The target is a porin family protein from an unclassified Leptolyngbya.

Target sequence: MAGQAAFAQPEEEDEPKQERGYIGIGGNVGFSGDESALGDGGFAIVSRTRIFDYLSLRNSTVFGDETASLFALTGEVPLTNSGGDITAIPFVGGGVWLHGELDPLLSVGVDVPLNDFTVTTRINVGFDNENTDAGLLIGIGYNFSLF

Starting minibinder: EEEEEEEEKLLFLLYLLIFLIIFYIVFKKIIKKIIKKIKKKKKKKKKDDKDKDKDKDDDDDDDELEEIIEILKKIEKIVEPIMFIIFNIIVVLI

A model of the two together, with the target as the first chain:
């Protein structure tokens, strides 16, 4: 007769506001240096994952005559507007870069989250015994949370 | 309990990343050493051929040494980007 098996609609769980990280592509344009893609420029793959509050691990691969991989641990401060939305995430950090050998790297920049994507601007400075390679990387990544 | 599982995952992925970075460095060093040894042999052979005699059996060896160097550089050019892409993926997994 009368059915009253009405299930309450499942309440939407609180979704994390901050993405855990991103992976994407971009391009690098060199300022200084002449022997690697960091200093010359090229196509790039970028990634980021947040390890702790305000700390992320970032990797960039810059393709070129001498392809390089850049690793940085970065501290970051999410900037919010008056509505509490994150508008920009400046970061600074350092690590290593792989360009046939392993050498120190400094990295600074800004991430700008845009819904499902993040636009990243990174300035990387890779040190070498004789040279310093530096470049500006601009990329876009697809954001992920728990996947 | 859940903190321990996340810590174990993080440590495993960090150890894996460090291991692969070390493997990359060793790979690059080995390739460079092999190419350097081949170039040394090629340079020494050209000097001997110029000064001593015309051993025609050795001429084909010089061309093959240069081909081997090209192959090693091609392998390096293919493997290096693949390893760097893997590094990007491991960062995402951490």

Every structure and change in binding described here comes from computation, with nothing measured in the lab.

## Step 1: Position 88

We begin in the binder's second helix with p.Asn88His, and the variant probably binds the target better. Asn88 lies against the target's strand residues Ile45, Ser47 and Asn59. Histidine keeps those contacts and the side-chain hydrogen bonds to Ser47, Asn59 and Thr61, and also reaches Val46 and Ser60. Its ring plausibly covers more of the sheet while still suiting these polar partners. That seems to outweigh the loss of backbone hydrogen bonds from binder residues 84, 88 and 93, and of Ile85's contact with target Phe63. This variant becomes the incumbent.

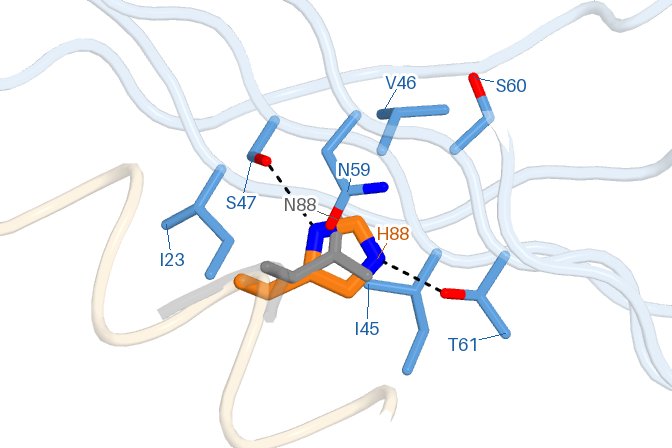
Here is p.Asn88His near Ile45, Ser47, Asn59 and Thr61, with the old side chain gray, the new one orange and target residues blue. Dashes in these pictures mark polar contacts in a single prediction; the discussion ignores those that don't recur across predictions.

## Step 2: Position 92

One turn along, we make p.Val92Ala, and the binder is likely far looser than the incumbent. Val92 rests against the target's Ile23 and Phe144. With alanine, the complex cannot be modelled reliably, so we have no new contacts to read. Presumably a lone methyl group is too little for this hydrophobic patch. Valine stays.

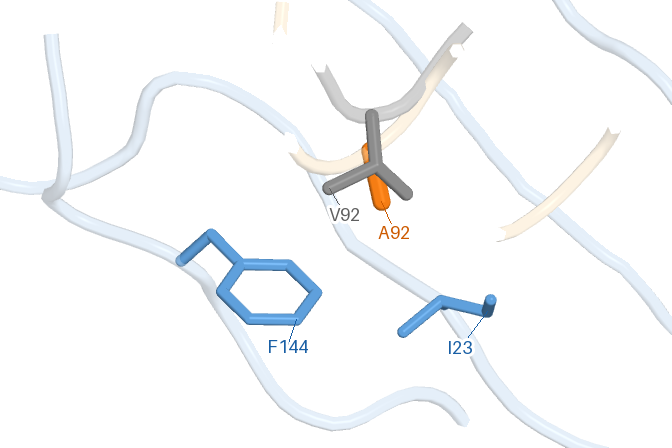
This shows p.Val92Ala beside target Ile23 and Phe144.

## Step 3: Position 87

In this model, p.Phe87Ala appears to leave the binder no better or worse at binding. Phe87, also in the second helix, touches the target's Phe71 and Leu98. Alanine retains only Phe71, while binder Val91 gains target Arg48 and binder Phe84 loses target Ala68. The ring looks dispensable, perhaps because other binder residues also cover Leu98. With no gain, we keep the incumbent.

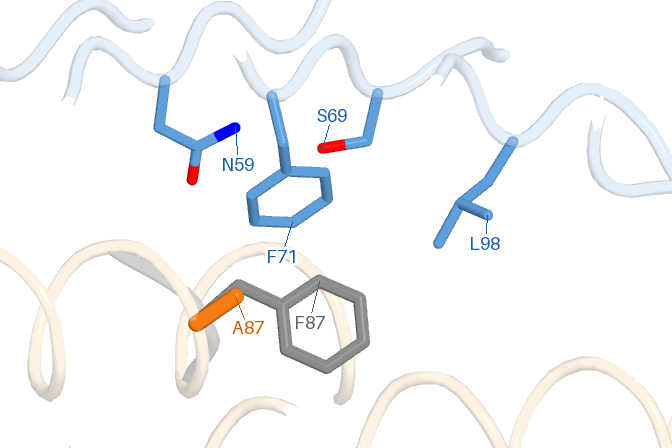
We see p.Phe87Ala with target Asn59, Ser69, Phe71 and Leu98.

## Step 4: Positions 17, 25 and 93

If p.Leu17Arg, p.Ile25Lys and p.Leu93Ile were made together, binding would probably be severely compromised. In the first helix, Leu17 contacts target Phe71, and Ile25 contacts target Glu101 and Leu102. Leu93 just grazes target Phe147. The variant has no dependable placement on the target. Putting charges against hydrophobic partners may be the cost, but we cannot separate the edits, and none is kept.

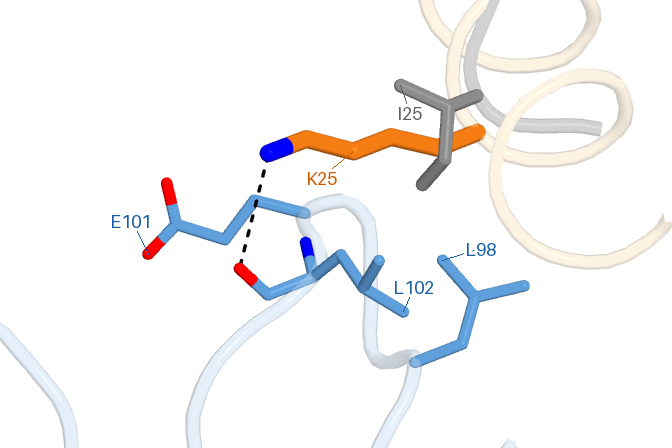
The view is of p.Ile25Lys near target Leu98, Glu101 and Leu102.

## Step 5: Positions 6 and 94

With p.Glu6Arg and p.Ile94Leu, the predicted interaction is reinforced. Position 6, early in the first helix, has no consistent target contact before or after. At the binder's tail, leucine does what isoleucine did, touching target Thr49 and hydrogen bonding through its backbone to target Arg20. The contacts don't explain the gain. Both edits join the incumbent.

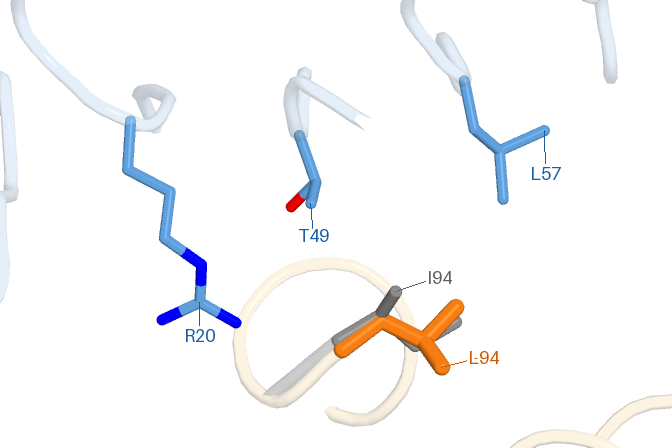
Here p.Ile94Leu appears with target Arg20, Thr49 and Leu57.

## Step 6: Positions 10 and 25

In silico, p.Leu10Gln and p.Ile25Leu should raise affinity for the target. Neither residue at position 10 engages the target steadily, and Leu25 meets target Glu101 and Leu102 just as Ile25 did. Leucine generally suits a helix better than isoleucine, which might help, but the contacts offer no explanation and neither edit is tested alone. We carry both forward.

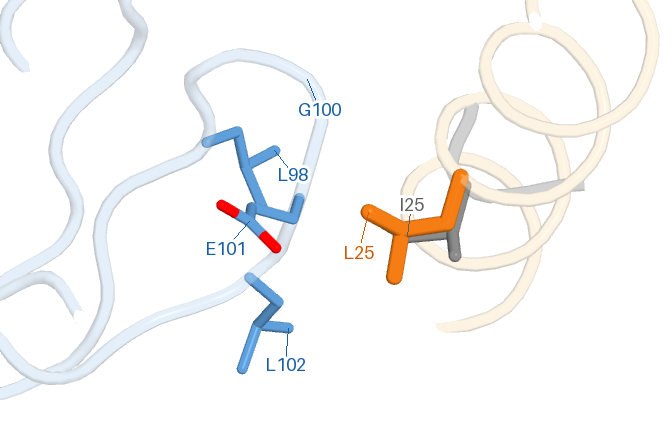
This is p.Ile25Leu beside target Leu98, Gly100, Glu101 and Leu102.

## Step 7: Positions 6, 88 and 92

The variant with p.Arg6Trp, p.His88Thr and p.Val92Phe probably binds far worse. Binder Arg6 has no regular partner, but His88 holds the polar site on the target's sheet, and Val92 contacts Ile23 and Phe144, with a backbone hydrogen bond to Arg20. No trustworthy complex emerges. Threonine may be too short and phenylalanine too bulky, though the blame cannot be divided. The incumbent stands.

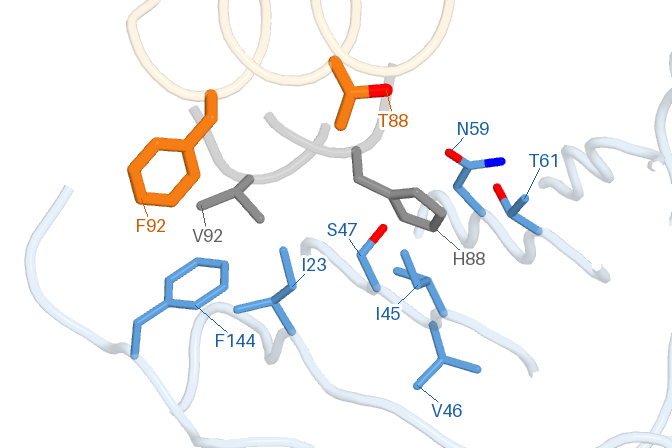
With the variant laid onto the earlier design's pose, p.His88Thr and p.Val92Phe appear near target Ile23, Ser47, Asn59, Thr61 and Phe144.

## Step 8: Position 17

Next comes p.Leu17Val, and this binder is likely looser than the incumbent. Leu17 leans on the target's Phe71, which the shorter valine only brushes. Binder Ile21 also loses Phe71 and binder Val91 loses target Leu57, although Leu94 gains a contact with target Thr49. The site seems to need a hydrophobic side chain with leucine's reach, and we keep leucine.

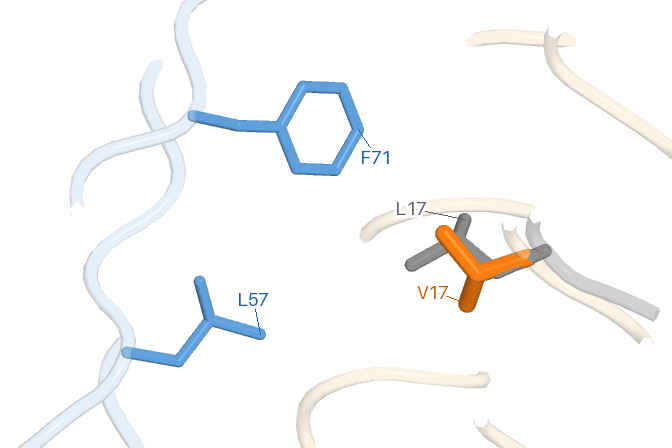
We see p.Leu17Val with target Leu57 and Phe71.

## Step 9: Positions 87, 88 and 93

In this model, p.Phe87Ser, p.His88Asn and p.Leu93Ala appear to leave the binder much worse at binding. In the incumbent, Phe87 meets target Phe71 and Leu98, His88 spans the sheet, and Leu93 lightly touches target Arg20. The variant's position is too uncertain to interpret. Shrinking all three may strip too much surface from the second helix. None is adopted.

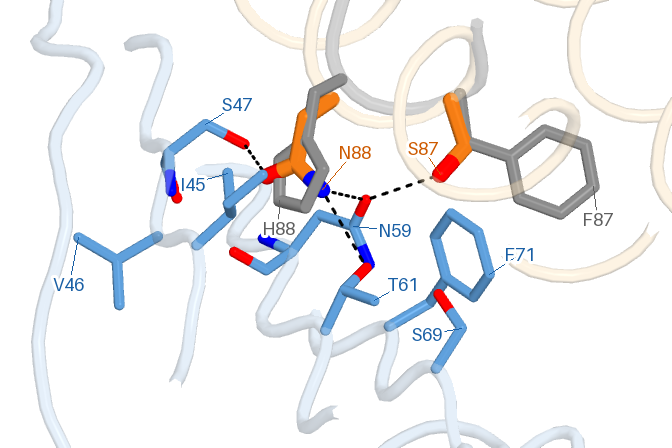
Shown are p.His88Asn and p.Phe87Ser near target Ser47, Asn59, Thr61 and Phe71.

## Step 10: Position 88

If p.His88Asn were made alone, binding would probably be compromised. Asparagine keeps the side-chain hydrogen bonds and restores backbone ones, but gives up target Val46 and Ser60. Elsewhere, binder Val91 loses target Thr49, and binder Phe84 regains its backbone bond to Thr61. Target Glu66 gains a salt bridge with binder Lys77, but also a like-charged neighbour in Glu80. This mirrors step 1, suggesting that the ring's coverage matters more than extra hydrogen bonds. Histidine stays.

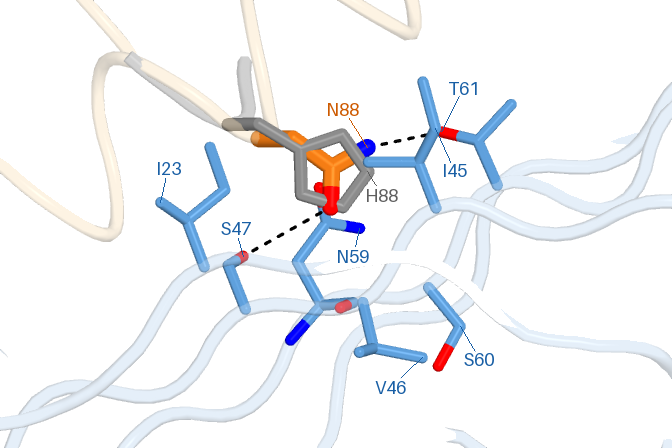
Here is p.His88Asn among target Ile45, Val46, Ser47, Asn59, Ser60 and Thr61.

## Step 11: Positions 92 and 93

With p.Val92Ala and p.Leu93Ala, the predicted interaction is undermined. Ala92 still touches target Ile23 and Phe144 but lacks valine's backbone bond to Arg20, and Ala93 loses leucine's faint contact with that arginine. New contacts from binder His88 to target Thr61, and Leu94 to Thr49, evidently don't compensate. The drop is milder than for p.Val92Ala alone, though the incumbent has changed since then. We discard the pair.

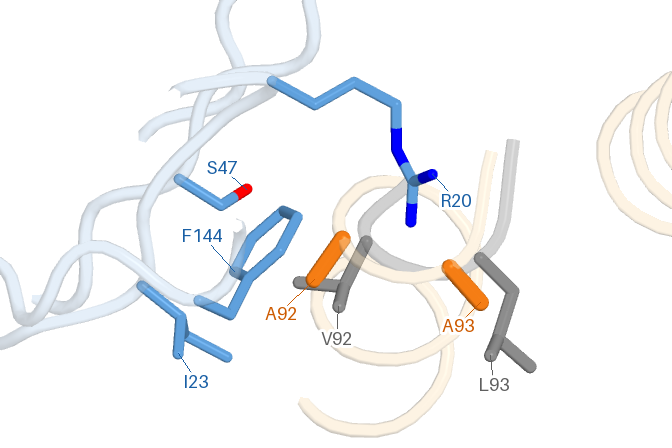
This shows p.Val92Ala and p.Leu93Ala with target Arg20, Ile23, Ser47 and Phe144.

## Step 12: Positions 9, 15 and 80

In silico, p.Lys9Arg, p.Tyr15Pro and p.Glu80Asp should raise affinity. Lys9 has no steady partner in the incumbent, whereas Arg9 lies against target Phe147, despite the like charge of target Arg20 nearby. Binder Arg6 now also touches Arg20 and hydrogen bonds to the backbone of target Arg50. Position 15 stays clear of the target, and Asp80 drops a marginal contact with target Thr67. Arginine's flat guanidinium group suits aromatic neighbours, so new contacts from the first helix may explain the gain, but no edit is isolated. All three enter the incumbent.

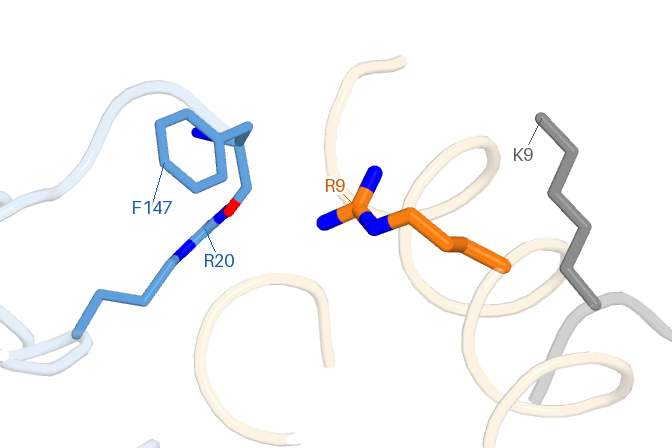
The view is of p.Lys9Arg beside target Arg20 and Phe147.

## Step 13: Positions 25 and 92

The variant with p.Leu25Trp and p.Val92Tyr probably binds far worse. Trp25 keeps target Leu102 but loses Glu101. Tyr92 keeps target Phe144 and gains a backbone bond to Arg20, but loses Ile23. Binder Tyr24 and Lys28 both let go of target Gly100, and binder Pro81 leaves target Phe63. Such scattered losses suggest that one or both large rings push the helices out of place. The incumbent remains.

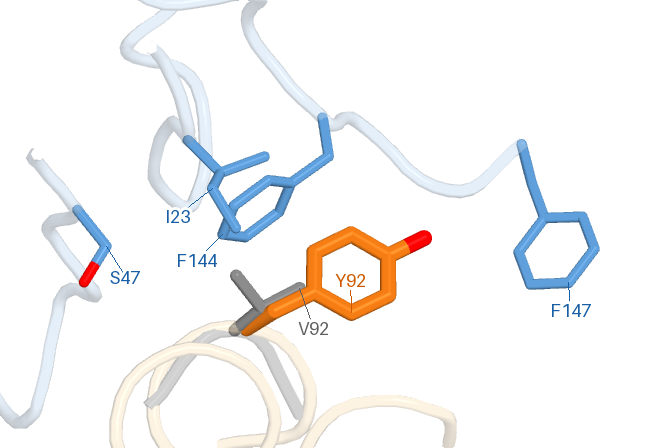
Here p.Val92Tyr appears with target Ile23, Ser47, Phe144 and Phe147.

## Step 14: Positions 46 and 52

With p.Lys46Val and p.Lys52Ser, the binder is likely on par with the incumbent. Position 46 lies in the binder's first helix and 52 in the loop beyond it. Neither holds a target contact before or after, so these charges seem to contribute little. We leave the lysines in place.

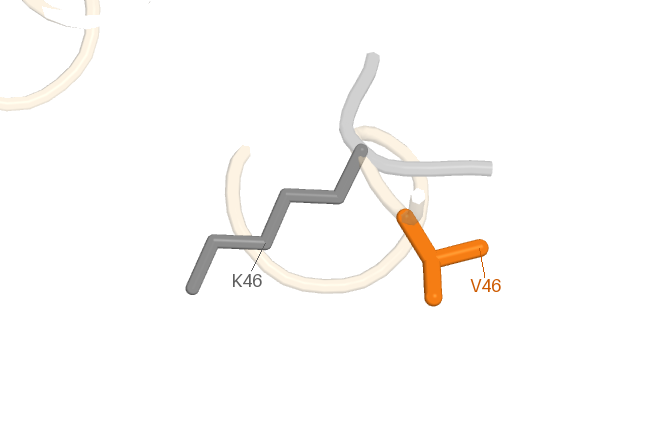
This is p.Lys46Val, with no target residue close enough to draw.

## Step 15: Positions 52, 81 and 92

In this model, p.Lys52Ser, p.Pro81Ala and p.Val92Ala appear to leave the binder far worse at binding. Position 52 remains out of contact. Ala81 only skims target Phe63, where proline sits against it, and Ala92 keeps target Phe144 but loses Ile23. Thinner hydrophobic contact is the likely cause. Since p.Val92Ala is costly alone, we cannot say what the proline contributes. Nothing is carried forward.

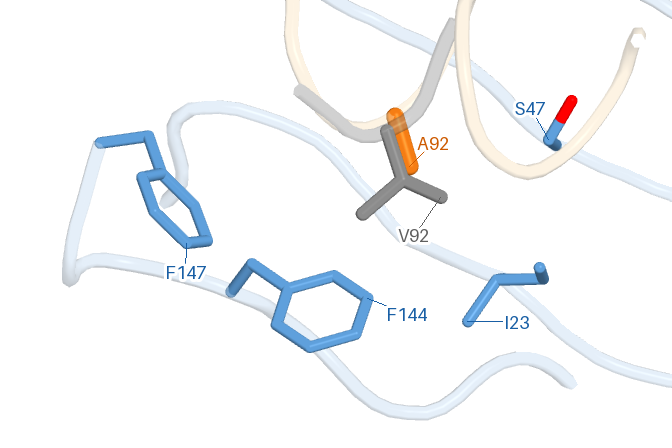
We see p.Val92Ala near target Ile23, Ser47, Phe144 and Phe147.

## Step 16: Positions 19 and 92

If p.Phe19Glu and p.Val92Ala were made, binding would probably be badly compromised. Position 19, in the first helix, has no lasting target contact with either residue. Ala92 again retains target Phe144 while losing Ile23. That points to the missing valine, although an effect of glutamate on the binder's fold remains possible. We keep the incumbent.

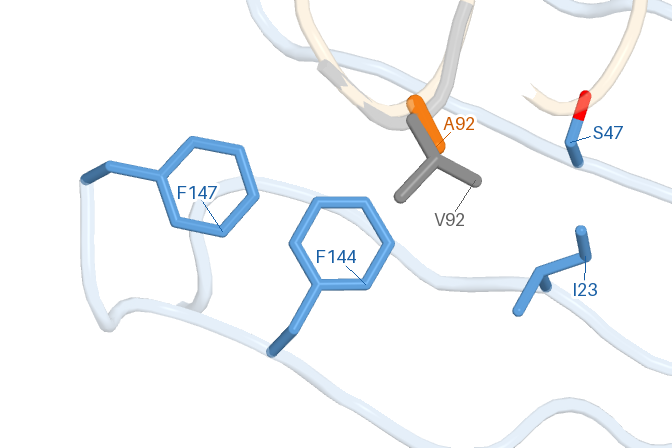
Shown is p.Val92Ala with target Ile23, Ser47, Phe144 and Phe147.

## Step 17: Positions 23, 53 and 87

With p.Phe23Tyr, p.Asp53Met and p.Phe87Ser, the predicted interaction is undermined. Binder positions 23 and 53 stay off the target. Ser87 keeps target Phe71, loses Leu98 and hydrogen bonds to Asn59, while binder His88 loses its own bond to Asn59. Binder Tyr24 gains contact with target Gly100, and Val92 a backbone bond to Arg20. Alanine was tolerated at 87, so losing the ring is an unlikely explanation. Serine may compete with histidine for Asn59, though the other edits could contribute. None is kept.

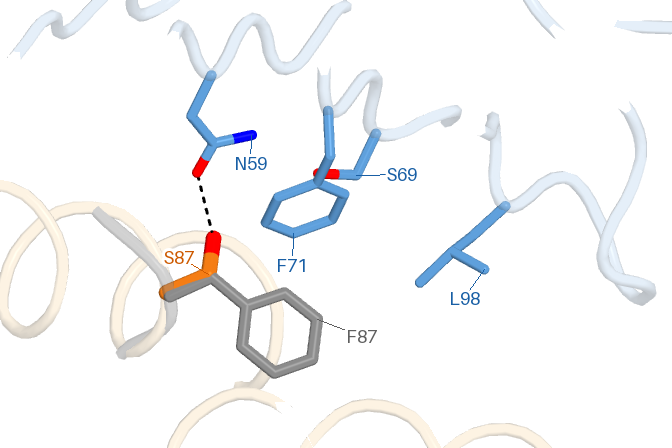
Here is p.Phe87Ser beside target Asn59, Ser69, Phe71 and Leu98.

## What the predictions favor

The best design overall comes from step 12 and carries p.Glu6Arg, p.Lys9Arg, p.Leu10Gln, p.Tyr15Pro, p.Ile25Leu, p.Glu80Asp, p.Asn88His and p.Ile94Leu. Its interface is modelled with confidence, and it is predicted to bind far better than the starting design.

Final sequence: EEEEEREERQLFLLPLLIFLIIFYLVFKKIIKKIIKKIKKKKKKKKKDDKDKDKDKDDDDDDDELEEIIEILKKIEKIVDPIMFIIFHIIVVLL

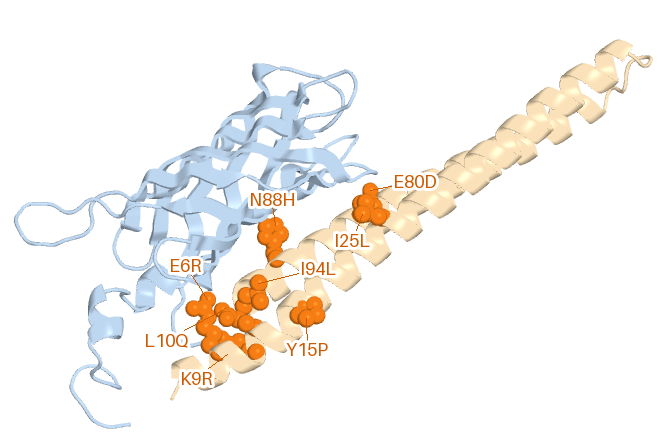
The whole final complex shows the target pale blue, the binder pale orange and the side chains that differ from the start as orange spheres.

The predictions favor a largely hydrophobic grip on this target's sheet, around a polar anchor. The clearest preferences are histidine at binder position 88, hydrogen bonding to target Ser47, Asn59 and Thr61; valine at 92, against Ile23 and Phe144; and leucine at 17, long enough to reach Phe71.

Around these, binder Phe84 covers the target's Thr61, residues 67 to 69 and Leu98, while Ile21 and Tyr24 also meet Leu98 and Val91 meets Thr49, though none of the four was varied. Leu25 against the target's Glu101 and Leu102, and arginines at 6 and 9 near Arg20 and Phe147, are favored only as parts of combined edits. Position 87 can do without its ring.

What the predictions discourage is shortening binder residue 17 or 92, or returning 88 to asparagine. Less certainly, because these came with other edits, they warn against positive charge at 17 and 25, large aromatics at 25 and 92, threonine at 88 and serine at 87.